Q: What is the target, and where does the binder sit on it? These are the starting sequences.

Target: MEWLDKMNDAIRYIENHIEEKIDFTTVAHIACCSLSRFQRMFTFVTDITIAEYVRCRRMSLSACELLNSDIKIIELAIKYGYESPEAFTREFQAFHGVSPTSVRKLGIHNNFPPISFEITINGGNFNM

Starting nanobody: QVQLQESGGGVVGPGGSLRLACAFSGRDVVILAIAWFRQTPGEERDFVAAIRTYSPSTSYGDFVEGRFTITRDNAKNTVNLQMNFLKPEDTADYYCAAKPLLRGGGKYNYWGQGTQVTVSS

Predicted starting complex, target first:
């Protein structure tokens, strides 16, 4: 479906720019929507805001980086645009239920994968 | 698919305590919240408590009046409901439910089989 393809293009743009500042007006234009219309449609389909989607994706990726590298908390804070390591840690704990150091030690964390929009016909649920 | 299994129900005297657990598992489905509901025969399900997956946000039904606490244990993949100061009015079947991402409408689409709580006077 052309509409679904445009929504997925917007998601791909977000994913390709996840480590950078994201202009949500640009995201909405990729989906051929005004920002207001895009926000309403996104929230209706997903039950979260587009800003919350980006936050969840960044927190999920941060856990993977902690497990797969020696990256420092301050470097993650800078990478994702947090004002301080403390601000990053608060958001990380809110998302994962544990601290960044605990993830590195214990391997316990939440996952939030990229969204893909599709239509399911075979008696399943409709995804918009 | 998401699977939910409740445990911890039983019989207790008034003023007593019980701790319910909801074990959850799922593949290919992101869960935004897990909640407890309760139901007595012939009545609609009542919202008891909910906890979000990706934030510490919790909410409670008005009748809880501070007596119940919902928590999440990520190591065990469980959501627990600590019920204190139980009253005969709390007697019900308690259900765990999950709210998915993308299936939308703000609804709980996945339900466990329930566990009975009986508060006998």
């Amino acid at each position: 479906m052309e509409w679904l393809d445009k929504m997925n293009d917007a998601i791909r743009y977000i994913e390709n720019h996840i480590e950078e500042k994201i202009d949500f007006t640009t995201v909405a234009h990729i989906a051929c929507c005004s920002l207001s219309r895009f926000q309403r449609m996104f929230t209706f389909v997903t039950d979260i805001t587009i800003a919350e989607y980006v936050r969840c994706r960044r927190m999920s990726l941060s856990a993977c980086e902690l497990l797969n590298s020696d990256i420092k908390i301050i470097e993650l804070a800078i990478k994702y645009g947090y004002e301080s390591p403390e601000a990053f840690t608060r958001e990380f704990q809110a998302f994962h239920g544990v601290s960044p150091t605990s993830v590195r030690k214990l391997g316990i964390h939440n996952n939030f994968p990229p969204i893909s929009f599709e239509i399911t016909i075979n008696g399943g649920n409709f995804n918009m | 698919q998401v699977q939910l299994q409740e445990s911890g129900g039983g019989v207790v005297g008034p003023g007593g305590s019980l701790r319910l657990a909801c074990a959850f598992s799922g593949r290919d489905v992101v869960i935004l919240a897990i909640a407890w509901f309760r139901q007595t025969p012939g009545e609609e399900r009542d919202f008891v408590a909910a906890i979000r997956t990706y934030s510490p946000s919790t909410s409670y039904g008005d009748f809880v009046e501070g007596r119940f606490t919902i928590t999440r244990d990520n190591a065990k993949n469980t959501v627990n409901l600590q019920m204190n100061f139980l009253k005969p009015e709390d007697t019900a079947d308690y259900y765990c439910a999950a709210k998915p991402l993308l299936r939308g409408g703000g609804k709980y689409n996945y339900w466990g089989q329930g566990t009975q709580v009986t508060v006998s006077s």

A: It is an AraC/XylS-type helix-turn-helix domain protein from Eubacteriales, possibly just one domain of it. The site spans helices and loops, mixing hydrophobic residues such as Ile48, Phe95 and Phe112 with polar ones such as Asp47 and Asn110. All structures and binding outcomes here are computed rather than measured. Numbering is sequential along each chain, with no antibody scheme, and each mutant is compared with the baseline, the best design so far.

Q: Binder Leu101, in CDR3, rests against target Thr46, Ile48, Phe112 and Ile115. True or false: p.Leu101Lys binds less tightly than the baseline.

A: True, it is predicted to bind far less tightly. No reliable pose emerges, probably because a charge is costly to bury in this largely hydrophobic patch.

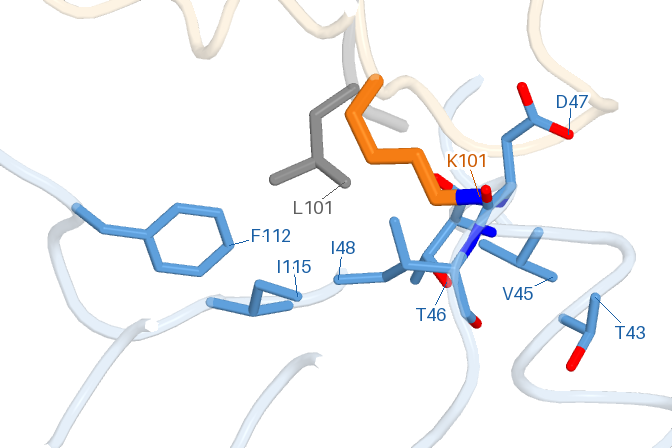
The p.Leu101Lys mutant laid onto the baseline pose, with the old side chain gray, the new one orange, and target residues including Ile48 and Phe112 blue. In every panel, a dashed line is a polar contact in that particular model; the text follows the consensus of the predictions, so the two can differ.

Q: Binder Leu32, in CDR1, touches target Asp47 and Ile48. If I introduce p.Leu32Lys, does binding go down?

A: Yes, predicted binding drops sharply, and the binder cannot be placed with confidence. Any attraction to Asp47 apparently fails to replace leucine's packing.

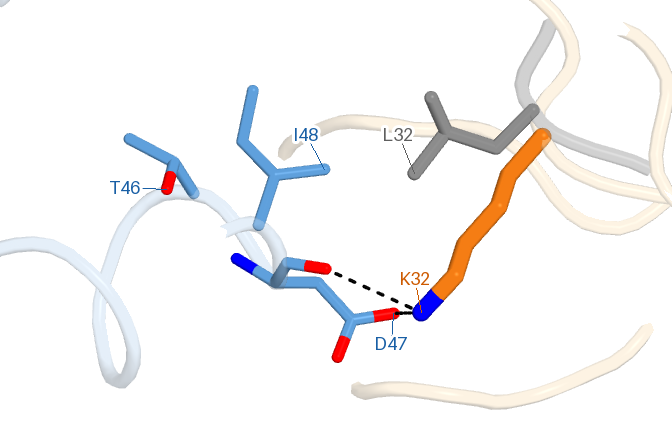
The p.Leu32Lys change beside target Thr46, Asp47 and Ile48.

Q: Binder Pro56, in CDR2, lies against target Ala94, while Gly106, in CDR3, grazes target Asp47. Should p.Pro56Arg with p.Gly106Val keep, gain or lose binding?

A: It is likely to lose a great deal, and no dependable pose appears. Replacing proline and glycine could reshape both loops, but neither change can be singled out.

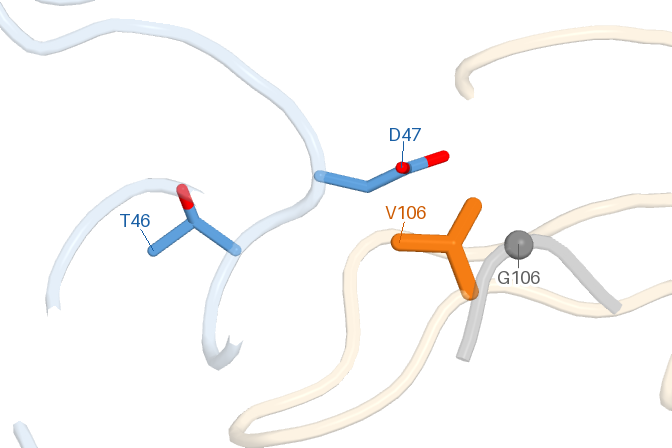
The p.Gly106Val change laid onto the baseline pose, near target Thr46 and Asp47.

Q: Binder Val30, in CDR1, contacts target Phe112 and Pro113, and the backbone of Thr53, in CDR2, hydrogen-bonds to target Asn110. Is p.Val30Thr with p.Thr53Pro worth it?

A: Probably not; binding is predicted to fall steeply, leaving the pose uncertain. Threonine adds polarity at a nonpolar contact and proline constrains the backbone, so either could be responsible.

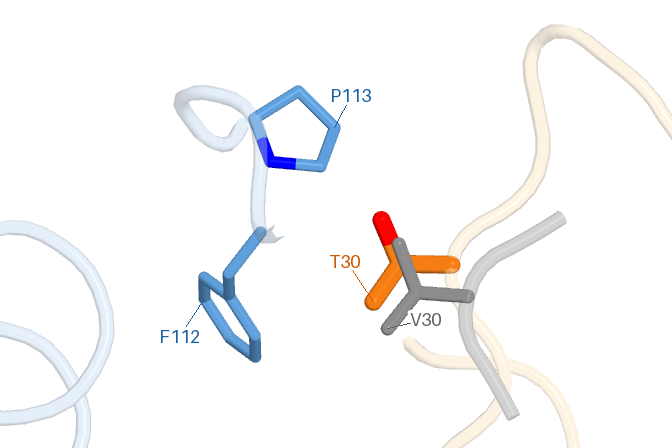
The p.Val30Thr change beside target Phe112 and Pro113.

Q: Back to binder Leu101, among target Thr46, Ile48, Phe112 and Ile115. True or false: p.Leu101Phe weakens binding.

A: True, the predicted loss is large, with no convincing pose. Hydrophobicity alone seems insufficient here, and a rigid ring may not fit where leucine does.

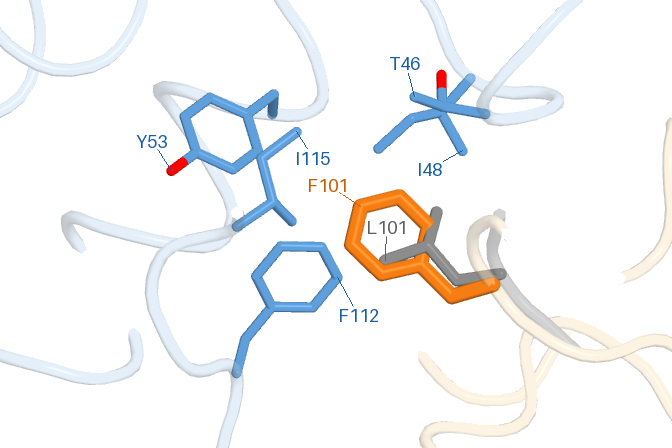
The p.Leu101Phe change among target Ile48, Tyr53, Phe112 and Ile115.

Q: Binder Tyr54, in CDR2, sits against target Phe95, Asn110 and Phe112. It hydrogen-bonds to the target's Asn111 backbone and, through its own backbone, to target Arg55. Does binding go down with p.Tyr54Trp?

A: Yes, it is predicted to drop heavily. No trustworthy pose remains, perhaps because the double ring is too bulky for this spot.

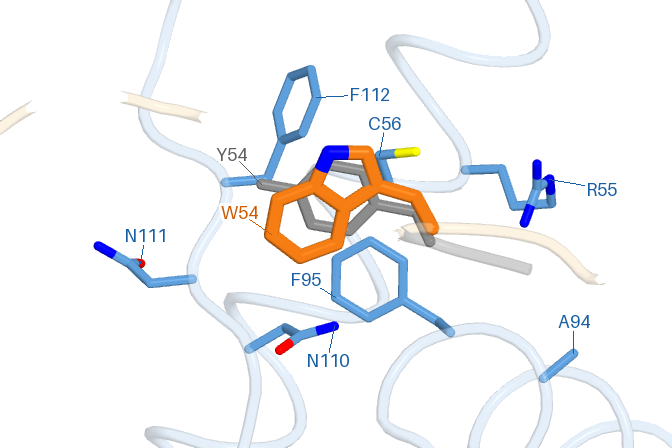
The p.Tyr54Trp change near target Phe95, Asn110 and Phe112.

Q: Binder Leu102, in CDR3, leans on target Phe117. Is p.Leu102Lys expected to keep, gain or lose binding?

A: It is likely to lose binding. The lysine only brushes target Val45, Thr46 and Phe126, and binder Leu101 loses target Phe112. A new salt bridge from binder Lys99 to target Asp47 apparently cannot offset the lost packing.

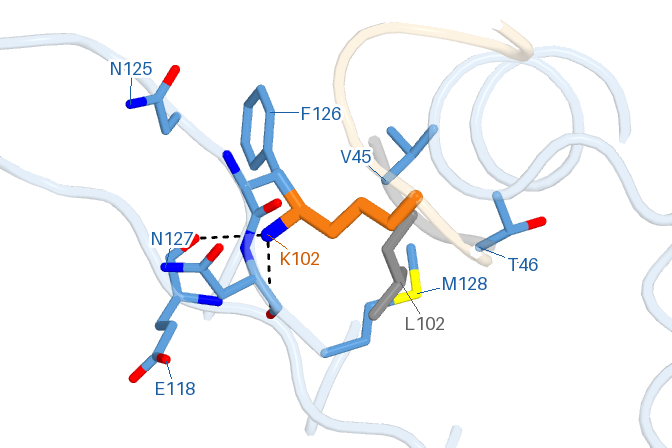
The p.Leu102Lys change near target Val45, Thr46 and Phe126.

Q: I'm thinking about p.Leu102Phe, at that same contact with target Phe117. Worth it?

A: Probably, yes. A gain in binding is predicted, and this becomes the baseline. The ring keeps Phe117 and also reaches target Val45, Thr46 and Ile115. That broader packing seems to outweigh binder Leu101 losing target Phe112.

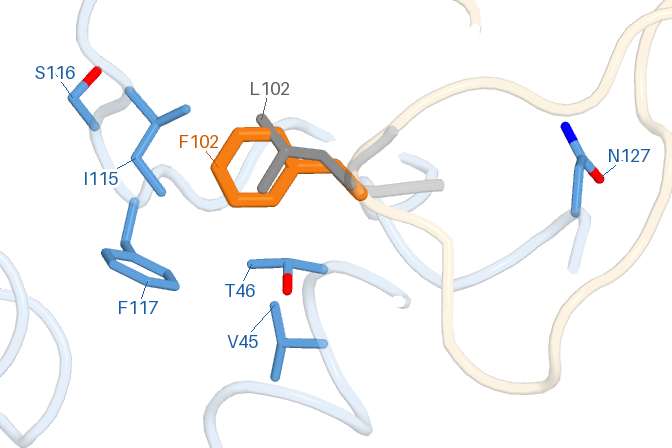
The p.Leu102Phe change with target Val45, Thr46, Ile115 and Phe117.

Q: In the binder's CDR3, Gly105 skims target Phe44 and Gly106 skims target Asp47. True or false: p.Gly105Phe with p.Gly106Leu binds less tightly.

A: True, weaker binding is predicted. Neither side chain finds a lasting contact, and binder Tyr54 loses the packing against target Cys56 that it has in the baseline. The loop may need glycine's flexibility at one or both positions.

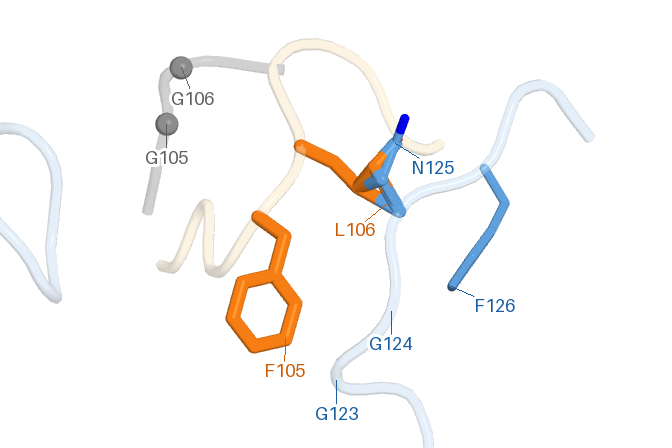
The p.Gly105Phe and p.Gly106Leu changes near target Asn125 and Phe126, with the baseline laid onto the mutant's pose.

Q: Binder Thr53 has its backbone bond to target Asn110. Binder Tyr54 contacts target Cys56, Phe95, Asn110 and Phe112 and bonds to the Asn111 backbone. If I introduce p.Thr53Trp with p.Tyr54Phe, does binding go down?

A: No, predicted binding goes up, and both changes join the baseline. Trp53 hydrogen-bonds to Asn110, while Phe54 keeps the ring's packing without the Asn111 bond. Binder Leu101 regains target Phe112. In the framework, Arg72 bonds to the target's Ala94 backbone, and Asn74 trades its hydrogen bond with target His96 for packing. The interface may settle better overall, though neither change earns the credit alone.

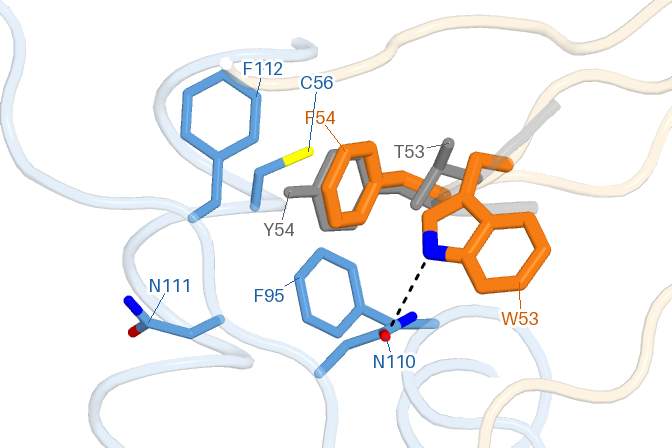
The p.Thr53Trp and p.Tyr54Phe changes with target Cys56, Phe95, Asn110 and Phe112.

Q: Binder Phe54 now meets target Cys56, Phe95, Asn110 and Phe112, and binder Leu101 meets target Thr46, Ile48 and Phe112. Should p.Phe54Ile with p.Leu101Gln keep, gain or lose binding?

A: A large loss is likely, and the pose is unresolved. Removing the ring and making position 101 polar could each disrupt hydrophobic packing.

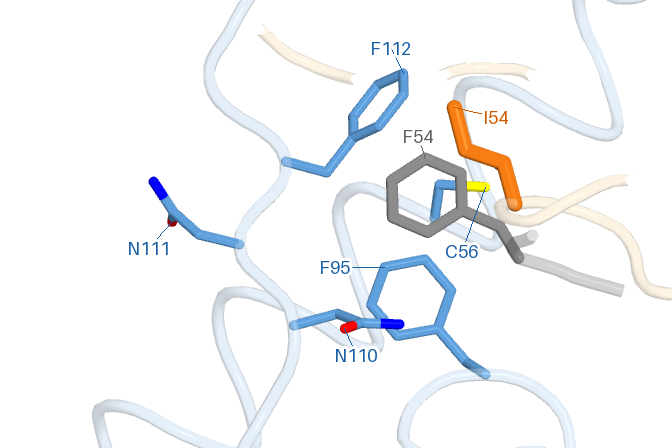
The p.Phe54Ile change near target Cys56, Phe95 and Phe112.

Q: Binder Leu101 has those same contacts, and binder Gly105 lightly touches target Phe44 and Asp47. Is p.Leu101Lys with p.Gly105Asp worth it?

A: Probably not; binding is predicted to fall greatly, with no reliable pose. The earlier lysine mutant suggests that change could suffice, though the new aspartate might also repel Asp47.

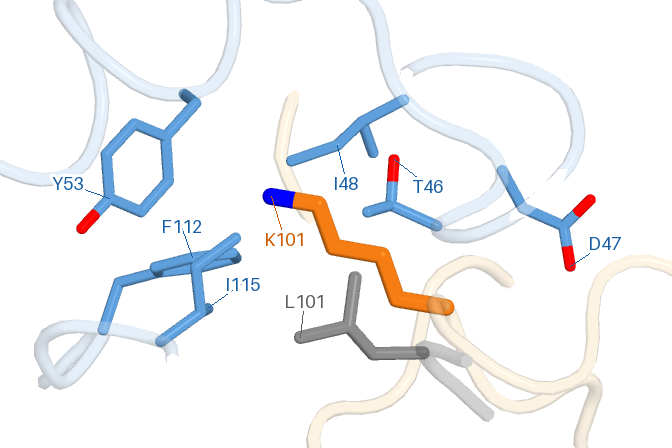
The p.Leu101Lys change laid onto the baseline pose, among target Thr46, Ile48 and Phe112.

Q: Binder Phe102 covers target Val45, Thr46, Ile115 and Phe117, with a backbone-to-backbone hydrogen bond to Thr46. Its neighbor Arg103 bonds to target Asn125. True or false: p.Phe102Asn with p.Arg103Pro weakens binding.

A: True, it is expected to bind less tightly. Neither new residue holds a steady contact, and binder Phe54 loses target Cys56. Binder Arg52 and Lys99 gain salt bridges to target Asp47, and Arg52 also bonds to its backbone, but these seem insufficient compensation.

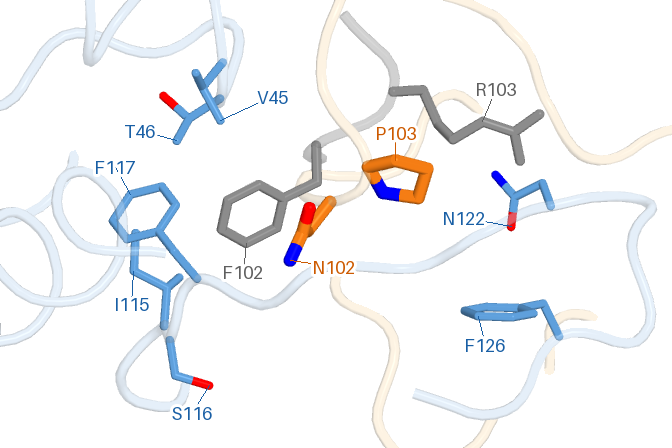
The p.Phe102Asn and p.Arg103Pro changes near target Val45, Thr46, Ile115 and Phe117.

Q: Binder Val30 rests on target Phe112 and Pro113, and binder Gly105 grazes target Phe44 and Asp47. With p.Val30Leu and p.Gly105Ala, does binding go down?

A: Yes, predicted binding drops. Leu30 keeps only Phe112, and Ala105 just brushes Asp47. Binder Phe54 loses target Cys56, binder Leu101 loses target Phe112, and binder Phe102 loses its backbone bond to target Thr46. Extra bulk at either position may nudge the binder out of place.

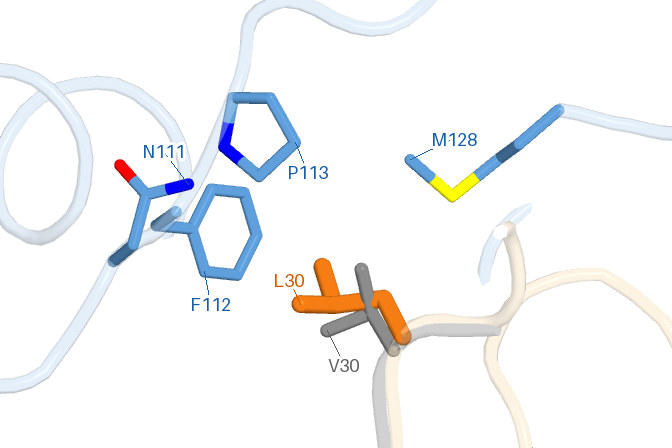
The p.Val30Leu change beside target Phe112 and Pro113.

Q: Binder Pro100, in CDR3, hardly reaches target Asp47. Is p.Pro100Val expected to keep, gain or lose binding?

A: It is likely to keep it. Valine makes the same marginal contact, suggesting this side chain contributes little to the interface. The baseline retains proline.

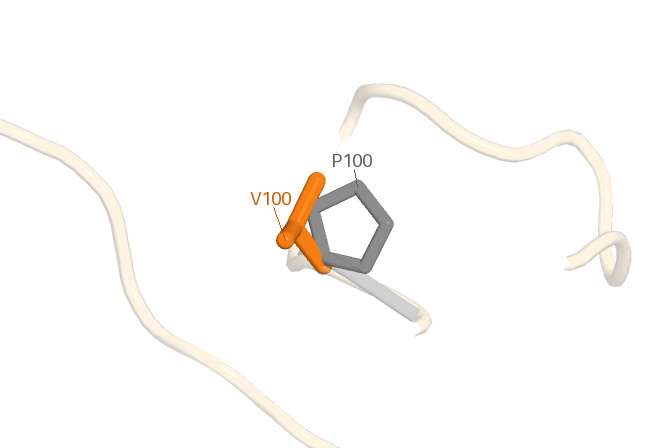
The p.Pro100Val change, with no target residue close enough to be drawn.

Q: Binder Val30 touches target Phe112 and Pro113, and binder Pro56 touches target Ala94. Is p.Val30Pro with p.Pro56Thr worth it?

A: Probably not; a steep fall in binding is predicted. Pro30 keeps only Pro113, while Thr56 still meets Ala94. Binder Phe54, Leu101 and Phe102 lose target Cys56, Thr46 and Val45, respectively. Altered loop shapes may loosen the packing, despite a new hydrogen bond from binder Asn74 to target Asn110 and a salt bridge from binder Lys99 to target Asp47.

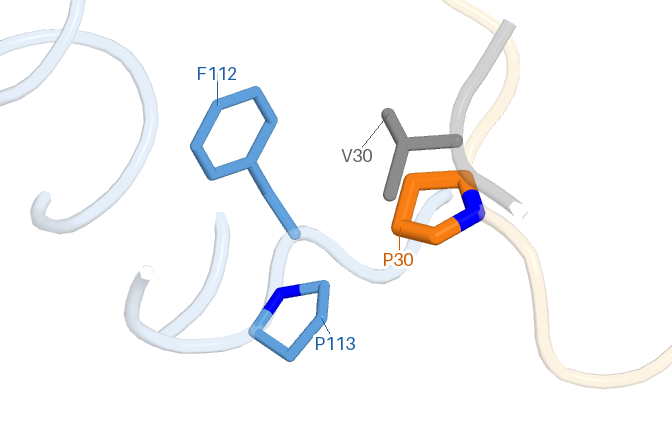
The p.Val30Pro change beside target Phe112 and Pro113.

Q: Binder Leu101 nestles against target Thr46, Ile48 and Phe112, and binder Arg103 bonds to target Asn125. True or false: p.Leu101Val with p.Arg103Asn binds less tightly.

A: True, much weaker binding is predicted. Val101 only skims Thr46 and Phe112, and Asn103 grazes target Val45, Asp47 and Asn125. Binder Asn74 and Lys99 again gain links to target Asn110 and Asp47, but one or both shortened side chains probably lack the necessary reach.

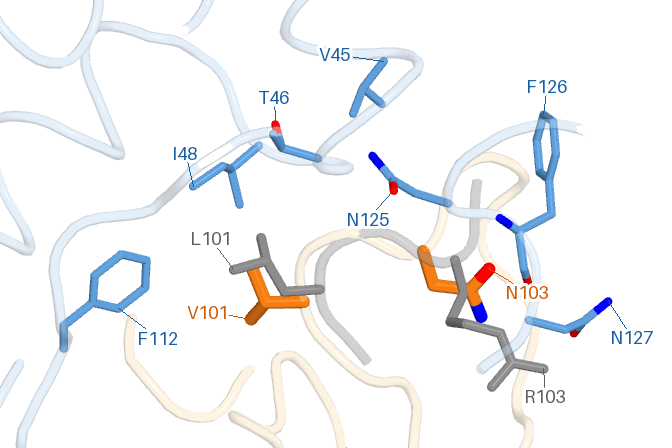
The p.Leu101Val and p.Arg103Asn changes near target Thr46, Ile48, Phe112 and Asn125.

Q: Binder Phe102 spans target Val45, Thr46, Ile115 and Phe117. If I introduce p.Phe102Asp, does binding go down?

A: Yes, it is predicted to drop. Aspartate makes only faint contact with target Phe126 and Asn127. Binder Arg52 and Lys99 gain salt bridges to target Asp47, with Arg52 also bonding to its backbone, but the lost hydrophobic packing probably matters more.

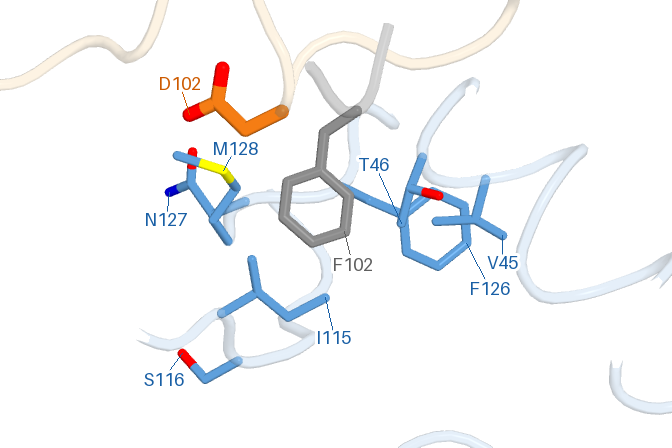
The p.Phe102Asp change near target Val45, Thr46, Phe126 and Asn127.

Q: Which design comes out best overall?

A: The one carrying p.Thr53Trp, p.Tyr54Phe and p.Leu102Phe. Its predicted binding is far better than the starting design's, with moderate confidence in the modelled interface.

Final nanobody: QVQLQESGGGVVGPGGSLRLACAFSGRDVVILAIAWFRQTPGEERDFVAAIRWFSPSTSYGDFVEGRFTITRDNAKNTVNLQMNFLKPEDTADYYCAAKPLFRGGGKYNYWGQGTQVTVSS

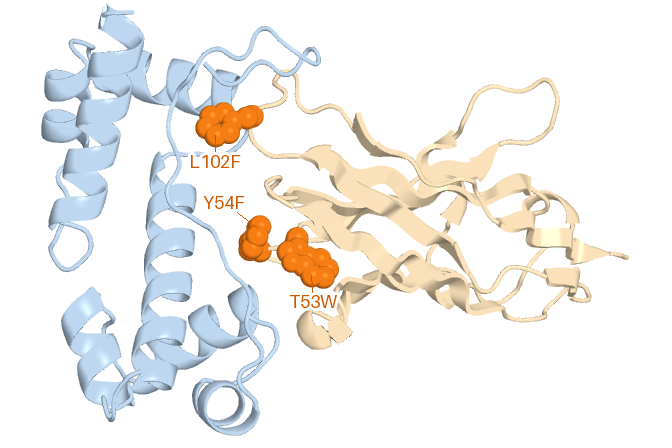
The whole final complex, with the target pale blue, the binder pale orange and the side chains that differ from the start as orange spheres.

Q: What does this target want from a binder?

A: The predictions favor closely fitted hydrophobic side chains at binder positions 54, 101 and 102. At 101, facing target Thr46, Ile48 and Phe112, they favor leucine: lysine and phenylalanine each fare far worse, as do paired changes involving valine or glutamine. At 102 they favor phenylalanine, which spreads across target Val45, Thr46, Ile115 and Phe117. At 54 they favor a single aromatic ring against target Phe95 and Phe112, best as phenylalanine paired with binder Trp53.

Around that core, they favor keeping binder Leu32 and, on the less direct evidence of paired changes, Val30, Pro56, Arg103, Gly105 and Gly106. They argue against lysine at 32 or 101, either charge at 102, and tryptophan at 54. They also discourage trading hydrophobic packing for salt bridges to target Asp47, which repeatedly appear in mutants predicted to bind less tightly.